Mutating a nanobody against an Azospirillaceae antitoxin protein

The target is an antitoxin Xre/MbcA/ParS-like toxin-binding domain-containing protein from Azospirillaceae.

Target sequence: MLDFNAMLDSDAAFDRAVEVLGTVERAMDWMQCKDSALGARPRDLVNTGDGLAQVLHCLRRIELDQRV

Starting nanobody, numbered sequentially: QVQLVESGGGLVQAGDSLRLSCAASGRTSTIYRMAWFRQAPGKEREFVAAINGVDDKTYYADSVRGRFTISKDNAKNTVNLRMNSLKSEDTAIYYCAADLRPRGRLGLEPSGYDYWGQGTQVTVSS

A model of the two together, with the target as the first chain:
Amino acid sequence: MLDFNAMLDSDAAFDRAVEVLGTVERAMDWMQCKDSALGARPRDLVNTGDGLAQVLHCLRRIELDQRV
Amino acid sequence: QVQLVESGGGLVQAGDSLRLSCAASGRTSTIYRMAWFRQAPGKEREFVAAINGVDDKTYYADSVRGRFTISKDNAKNTVNLRMNSLKSEDTAIYYCAADLRPRGRLGLEPSGYDYWGQGTQVTVSS
């Protein structure tokens, strides 16, 4: 089996970031910079134990601030 | 608009190493994933390796894992494929591909990639 699950985790986080932040450029930037709420770069969390859930949760909080 | 140009192909002997490069130009800031595919005569194009721009995570087909290394030079928007311990079954045209947005499991298939290079021939003789 290829590293398909790890690829899907990174893909899922990025897809959500694009949806929430509006552009690929913003999503790329957000993933690569330390986020104060996460205490880490999202790119460093997405392939760790609970890190993907933390990243997705952070994105949902950002989304609720924007979409309501 | 993204343009991809491969280089580094050639004729080598089994056991040799070879380094392929793929230079990206144009709107390269929107590239999410770069990948190498290969196509041997009479076969379908198959996934070899990929690297995500967002987290530098790498992925390899089982047939090349441990022998090939994909890497990225962020300053040059260049992706390299270092191929060690080459075998005759590695003979193929190698294509660089770029994906601007993930499409789930299609990242392992040619249809998941938006931009392609022209291909570079690698021939491994016994």

All structures and binding effects here come from a computer model rather than from measurement.

The first candidate is R101A in CDR3. Arg101 has no assignable contacts, because the starting nanobody cannot be placed reliably on the target. Predicted binding is weaker. The alanine version has no dependable placement either, so contacts cannot explain the difference, and the starting design remains the incumbent.

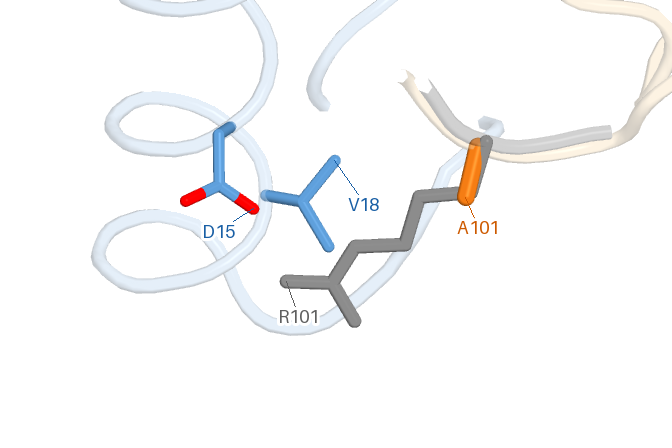
R101A near target Asp15 and Val18, with the old side chain gray, the new one orange and target residues blue. Throughout, dashed lines are the polar contacts of just the one model drawn; the text follows the consensus of the predictions, so the two can differ.

Next is D55F in CDR2, where Asp55 likewise has no known partners. The calculation strongly favors it. A defined complex emerges, with Phe55 nestled against the target's Ser10, Phe14, Met31, Arg43 and Val46. This largely nonpolar patch probably rewards a ring that can shed water there, whereas a carboxylate is costly to bury. The D55F design becomes the incumbent.

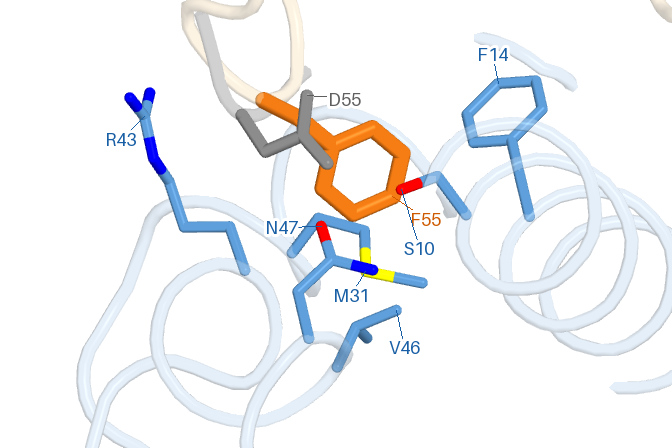
D55F with target Ser10, Phe14, Met31, Arg43, Val46 and Asn47.

G107S changes a CDR3 glycine that grazes target Met7. Predicted binding weakens, and the mutation is dropped. Serine makes the same light contact, but the loop's other contacts change: binder Arg103 loses a backbone hydrogen bond to target Asp15, and binder Leu106 leaves target Phe4. Glycine may permit a loop shape that side chains disturb.

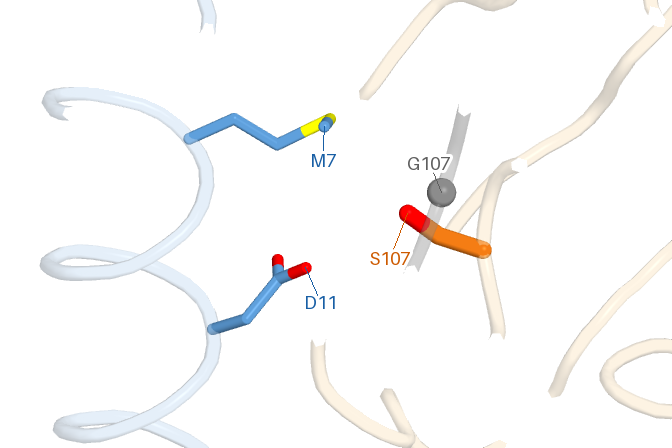
G107S with target Met7 and Asp11.

R33Y, R101I and L108N arrive together. Arg33 in CDR1 forms a salt bridge with target Asp11, Arg101 pairs with target Asp15 and lies against Val18, and Leu108 in CDR3 rests on target Phe4 and Met7. The set is heavily disfavored by the calculation. In a shifted pose, Tyr33 hydrogen-bonds to Asp11, Ile101 has no lasting partner, and Asn108 only brushes target Met1. Losing charge pairing and hydrophobic contact could both matter, but their shares cannot be separated.

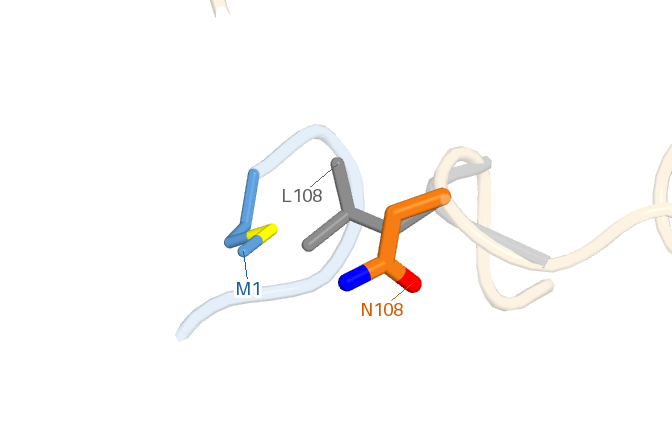
L108N with target Met1, the old binder overlaid on the new pose.

Another candidate combines I31W, F55L and D56S. Ile31 skims target Met28, Phe55 occupies its patch, and Asp56 lies against target Arg43 in a salt bridge. Predicted binding is much weaker, and the nanobody no longer settles reliably. Removing the ring and its neighboring charge plausibly undermines CDR2, although the bulky tryptophan may contribute.

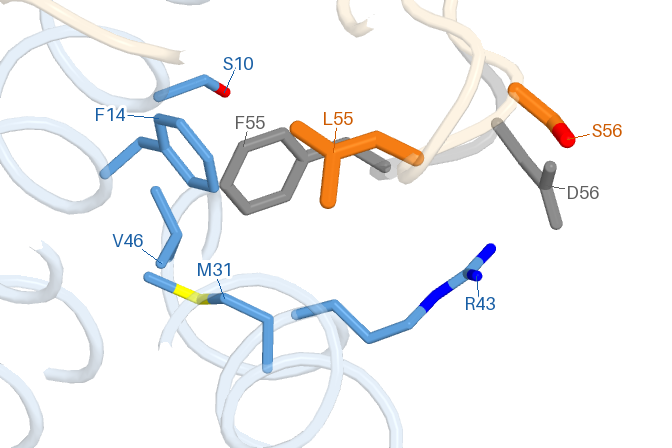
F55L and D56S overlaid on the earlier pose, with target Ser10, Phe14, Met31, Arg43 and Val46.

T30D alters a CDR1 threonine in light contact with target Val24, Glu25 and Met28. The calculation strongly disfavors it. Asp30 holds no steady contact, probably because its negative charge is unwelcome beside Glu25 and those nonpolar side chains.

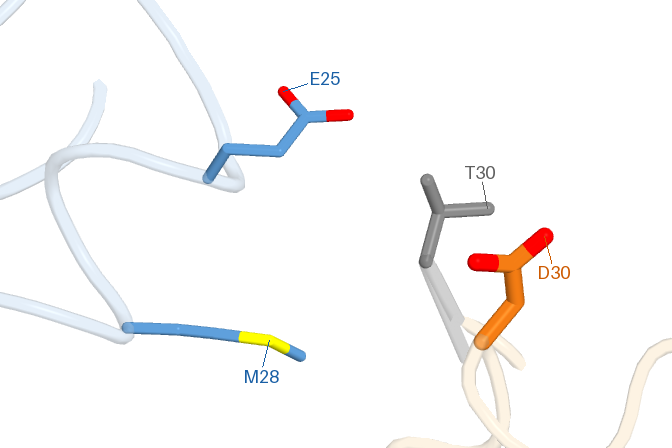
T30D with target Glu25 and Met28.

V54W enlarges a CDR2 valine that sits against target Phe14, Met28 and Met31 while its backbone hydrogen-bonds to target Arg43. Predicted binding falls sharply. No reliable complex remains, which suggests that this snug site cannot accommodate an indole ring.

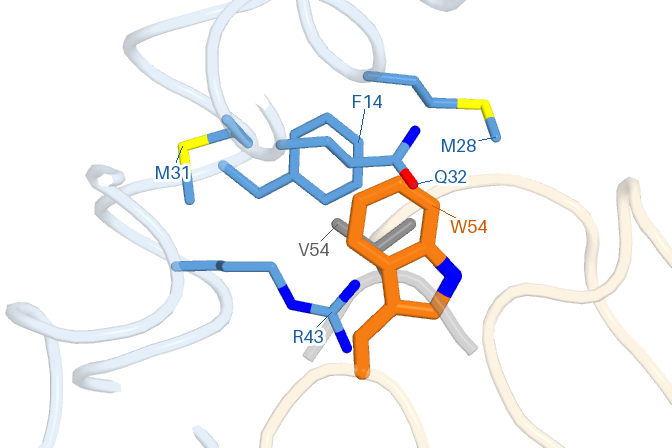
V54W with target Phe14, Met28, Met31, Gln32 and Arg43.

I31M and G107R replace residues at the fringes of target Met28 and Met7, respectively. The pair is strongly disfavored by the calculation, and the placement becomes uncertain. Trouble at 107 would agree with the serine result, but Met31 in the binder cannot be cleared.

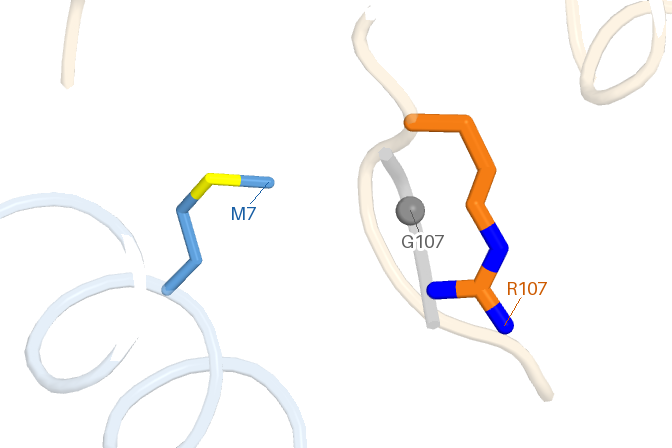
G107R with target Met7.

T30I, G53M and K57N are tried on the incumbent, which still carries only D55F. Thr30 grazes target Val24, Glu25 and Met28, while Gly53 and Lys57 in CDR2 just reach target Arg43 and Asn47, respectively. Predicted binding is stronger, and all three are carried forward. Ile30 now rests against Val24 and Glu25, Met53 has no stable partner, and Asn57 lightly meets target Ala6, Met7, Ser10 and Asn47. Binder Tyr59 gains contact with target Phe4, though binder Arg33 loses its salt bridge. Better nonpolar packing may explain the gain, but no mutation is isolated.

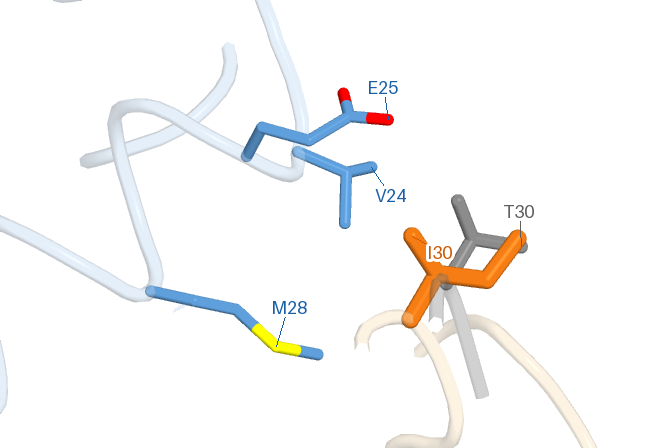
T30I with target Val24, Glu25 and Met28.

P102S and L106T both fall in CDR3. Pro102 lies against target Asp11, Phe14 and Asp15, and Leu106 has no persistent contact. The calculation favors the pair, making this the new incumbent. Ser102 lets go of the target, and Thr106 only brushes target Met7 and Asp11. Meanwhile, binder Arg101 settles against target Asp11 and Phe14, and binder Arg33 recovers its salt bridge to Asp11. The benefit may be indirect, with an adjusted loop positioning the arginines better.

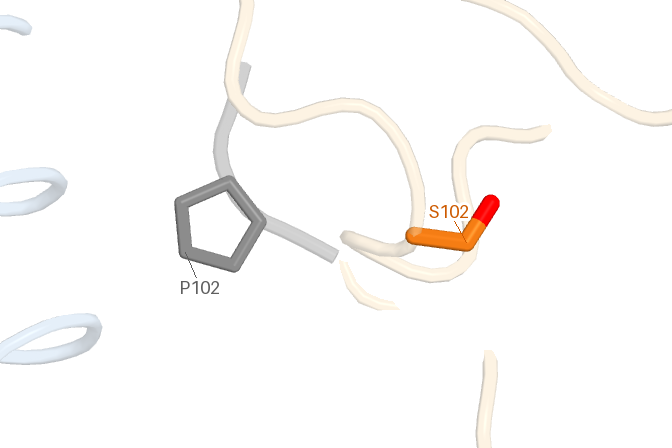
P102S, with the old binder overlaid on the new pose and no target residue close enough to draw.

Y59L changes a CDR2 tyrosine that covers target Asp3, Phe4 and Met7. Predicted binding is essentially unchanged, so the incumbent keeps tyrosine. Leucine reaches the same residues, suggesting that hydrophobic bulk matters more here than the ring or hydroxyl.

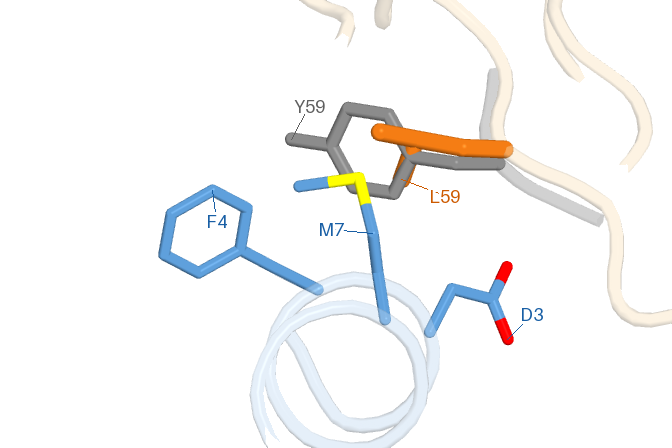
Y59L with target Asp3, Phe4 and Met7.

Y59D puts an acid in place of that same tyrosine. This time, predicted binding is far weaker. Asp59 abandons the patch for target Leu2. Binder Arg65 loses a salt bridge to target Asp3, and binder Asn57 loses the hydrogen bond it makes in the incumbent to the backbone of target Ala6. A short carboxylate probably covers Phe4 and Met7 poorly and is repelled by Asp3.

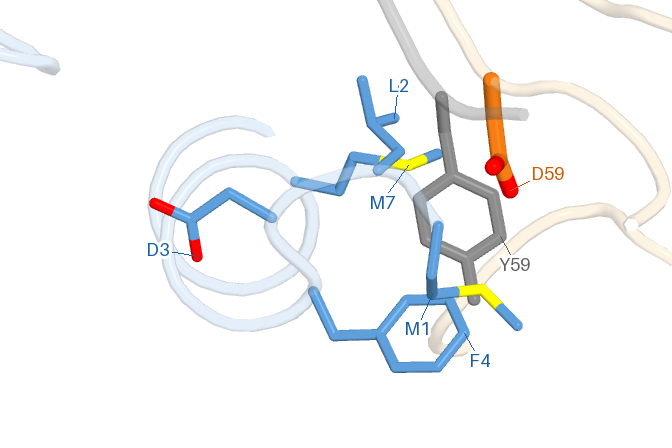
Y59D with target Met1, Leu2, Asp3, Phe4 and Met7.

S29Y, V54D and T106K come as a set. Ser29 skims target Met28, Val54 contacts target Met28, Met31 and Arg43, and Thr106 grazes target Met7 and Asp11. The calculation heavily disfavors them, and no dependable pose survives. Burying an aspartate against methionines is a likely cause, though the other mutations are not tested separately.

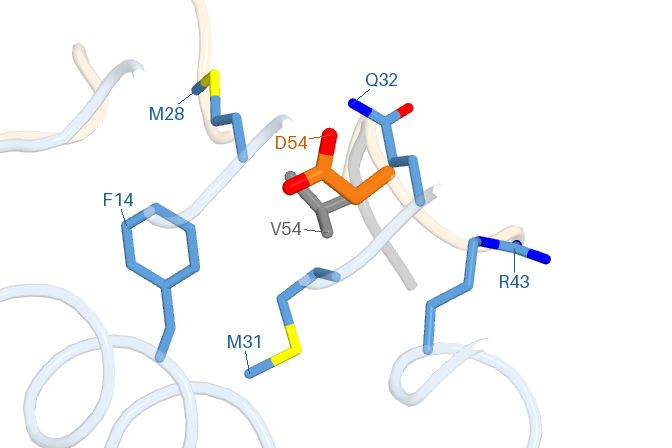
V54D overlaid on the earlier pose, with target Phe14, Met28, Met31, Gln32 and Arg43.

With I31L, F55N and N57G, the residues replaced are Ile31 at the edge of target Met28, Phe55 in its patch, and Asn57 with its bond to target Ala6. Predicted binding is weaker. Leu31 behaves much like isoleucine, and Gly57 just reaches target Asn47. Asn55 keeps target Arg43 and Val46 and hydrogen-bonds to Asn47, but gives up Ser10, Phe14 and Met31. The new polar contact apparently does not offset the combined losses.

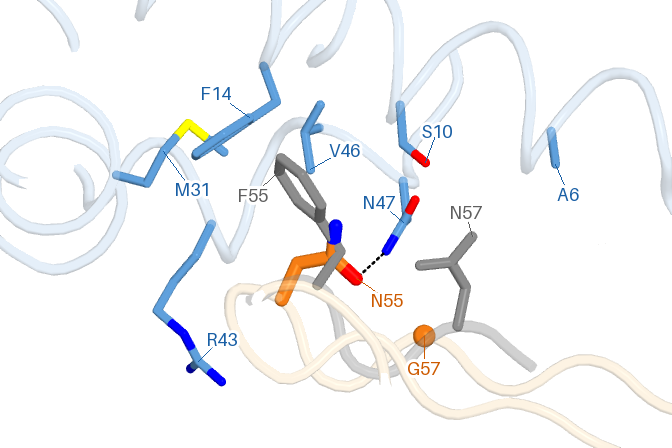
F55N and N57G with target Ala6, Ser10, Phe14, Met31, Arg43, Val46 and Asn47.

I30N and F55G remove the isoleucine resting on target Glu25 and the ring spanning the patch around target Phe14. The result is much weaker predicted binding. Asn30 only brushes target Val24 and Glu25, and Gly55 hardly reaches target Arg43. The salt bridge from binder Arg27 to Glu25 and the backbone bond from binder Val54 to Arg43 also disappear. Emptying the patch probably loosens neighboring contacts, with I30N possibly adding to the cost.

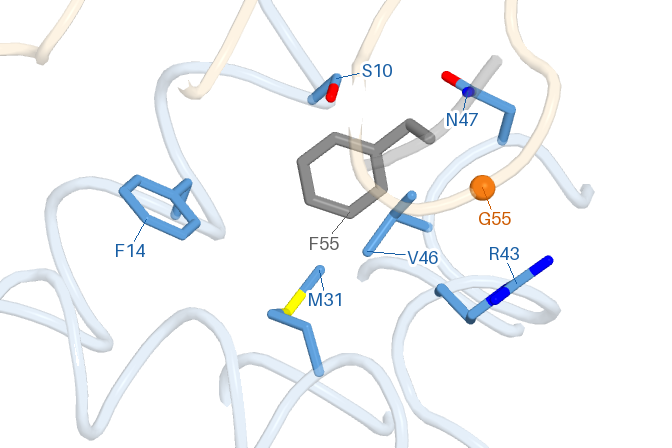
F55G with target Ser10, Phe14, Met31, Arg43, Val46 and Asn47.

F55L alone replaces the ring that touches target Ser10, Phe14, Met31, Arg43 and Val46. It is disfavored by the calculation. Leucine retains only Arg43 and Val46, so hydrophobicity seems insufficient without the ring's reach. The penalty is milder than when I31W and D56S accompanied it, hinting that those added damage, although the incumbent has since changed.

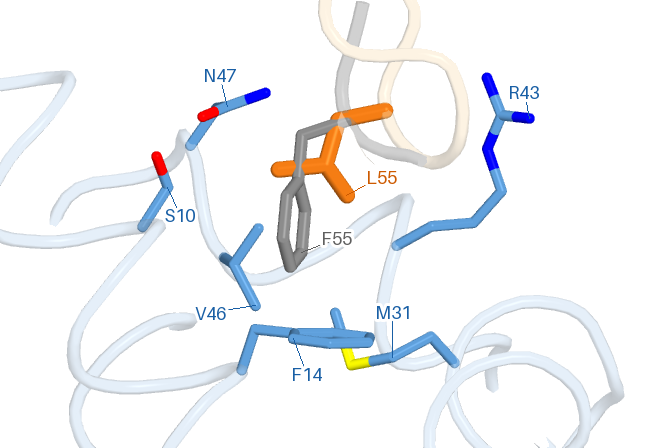
F55L with target Ser10, Phe14, Met31, Arg43, Val46 and Asn47.

R33L, D56G and R101N each remove a charge. Arg33 pairs with target Asp11, Asp56 with target Arg43, and Arg101 with target Asp11 and Asp15 while leaning on Phe14. Predicted binding drops steeply. Leu33 and Asn101 hold no steady contacts, and Gly56 merely grazes Arg43. Binder Arg105 picks up a salt bridge to Asp11, apparently too little to compensate. The original charges seem valuable as a group, but cannot be ranked individually.

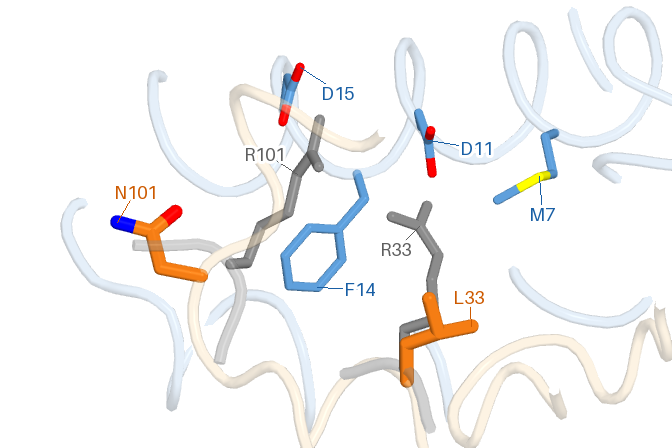
R101N and R33L with target Met7, Asp11, Phe14 and Asp15.

The best design overall carries T30I, G53M, D55F, K57N, P102S and L106T. It has a confidently modelled interface and far stronger predicted binding than the start.

Final sequence: QVQLVESGGGLVQAGDSLRLSCAASGRTSIIYRMAWFRQAPGKEREFVAAINMVFDNTYYADSVRGRFTISKDNAKNTVNLRMNSLKSEDTAIYYCAADLRSRGRTGLEPSGYDYWGQGTQVTVSS

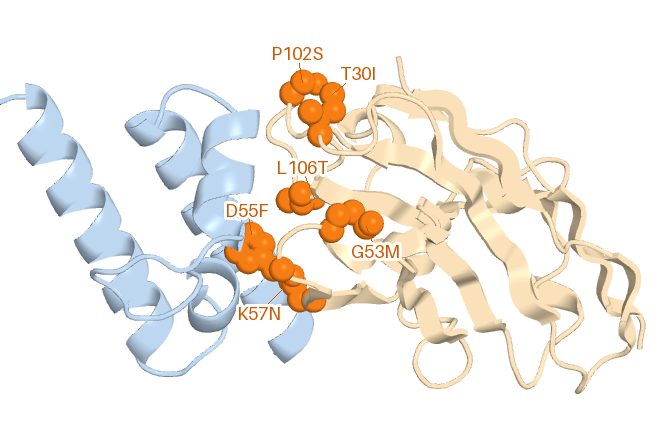
The final complex, with the target pale blue, the binder pale orange and side chains that differ from the start as orange spheres.

For this target, the predictions favor a hydrophobic center supplied by CDR2. Binder position 55 does best with phenylalanine, reaching across to target Phe14 and Met31, and position 54 suits a compact nonpolar residue such as valine against target Met28 and Met31. A second patch, at target Phe4 and Met7, takes tyrosine or leucine at binder position 59, supported by binder Leu108. In CDR1, the favored design has Ile30 against target Glu25, and Tyr32 hydrogen-bonding to target Asp11 while touching Phe14 and Met28.

Around these patches, the predictions favor complementary charges: binder Arg33 and Arg101 at the target's Asp11 and Asp15 patch, and binder Asp56 at target Arg43. Binder Arg27 and Arg65 pair with target Glu25 and Asp3, and binder Asn57 bonds to the backbone of target Ala6, though none of these is tested alone. On the binder, the calculations argue against aspartate at 30, 59 and probably 54, tryptophan at 54, a smaller or polar residue at 55, replacing Gly107, and stripping away the salt bridges.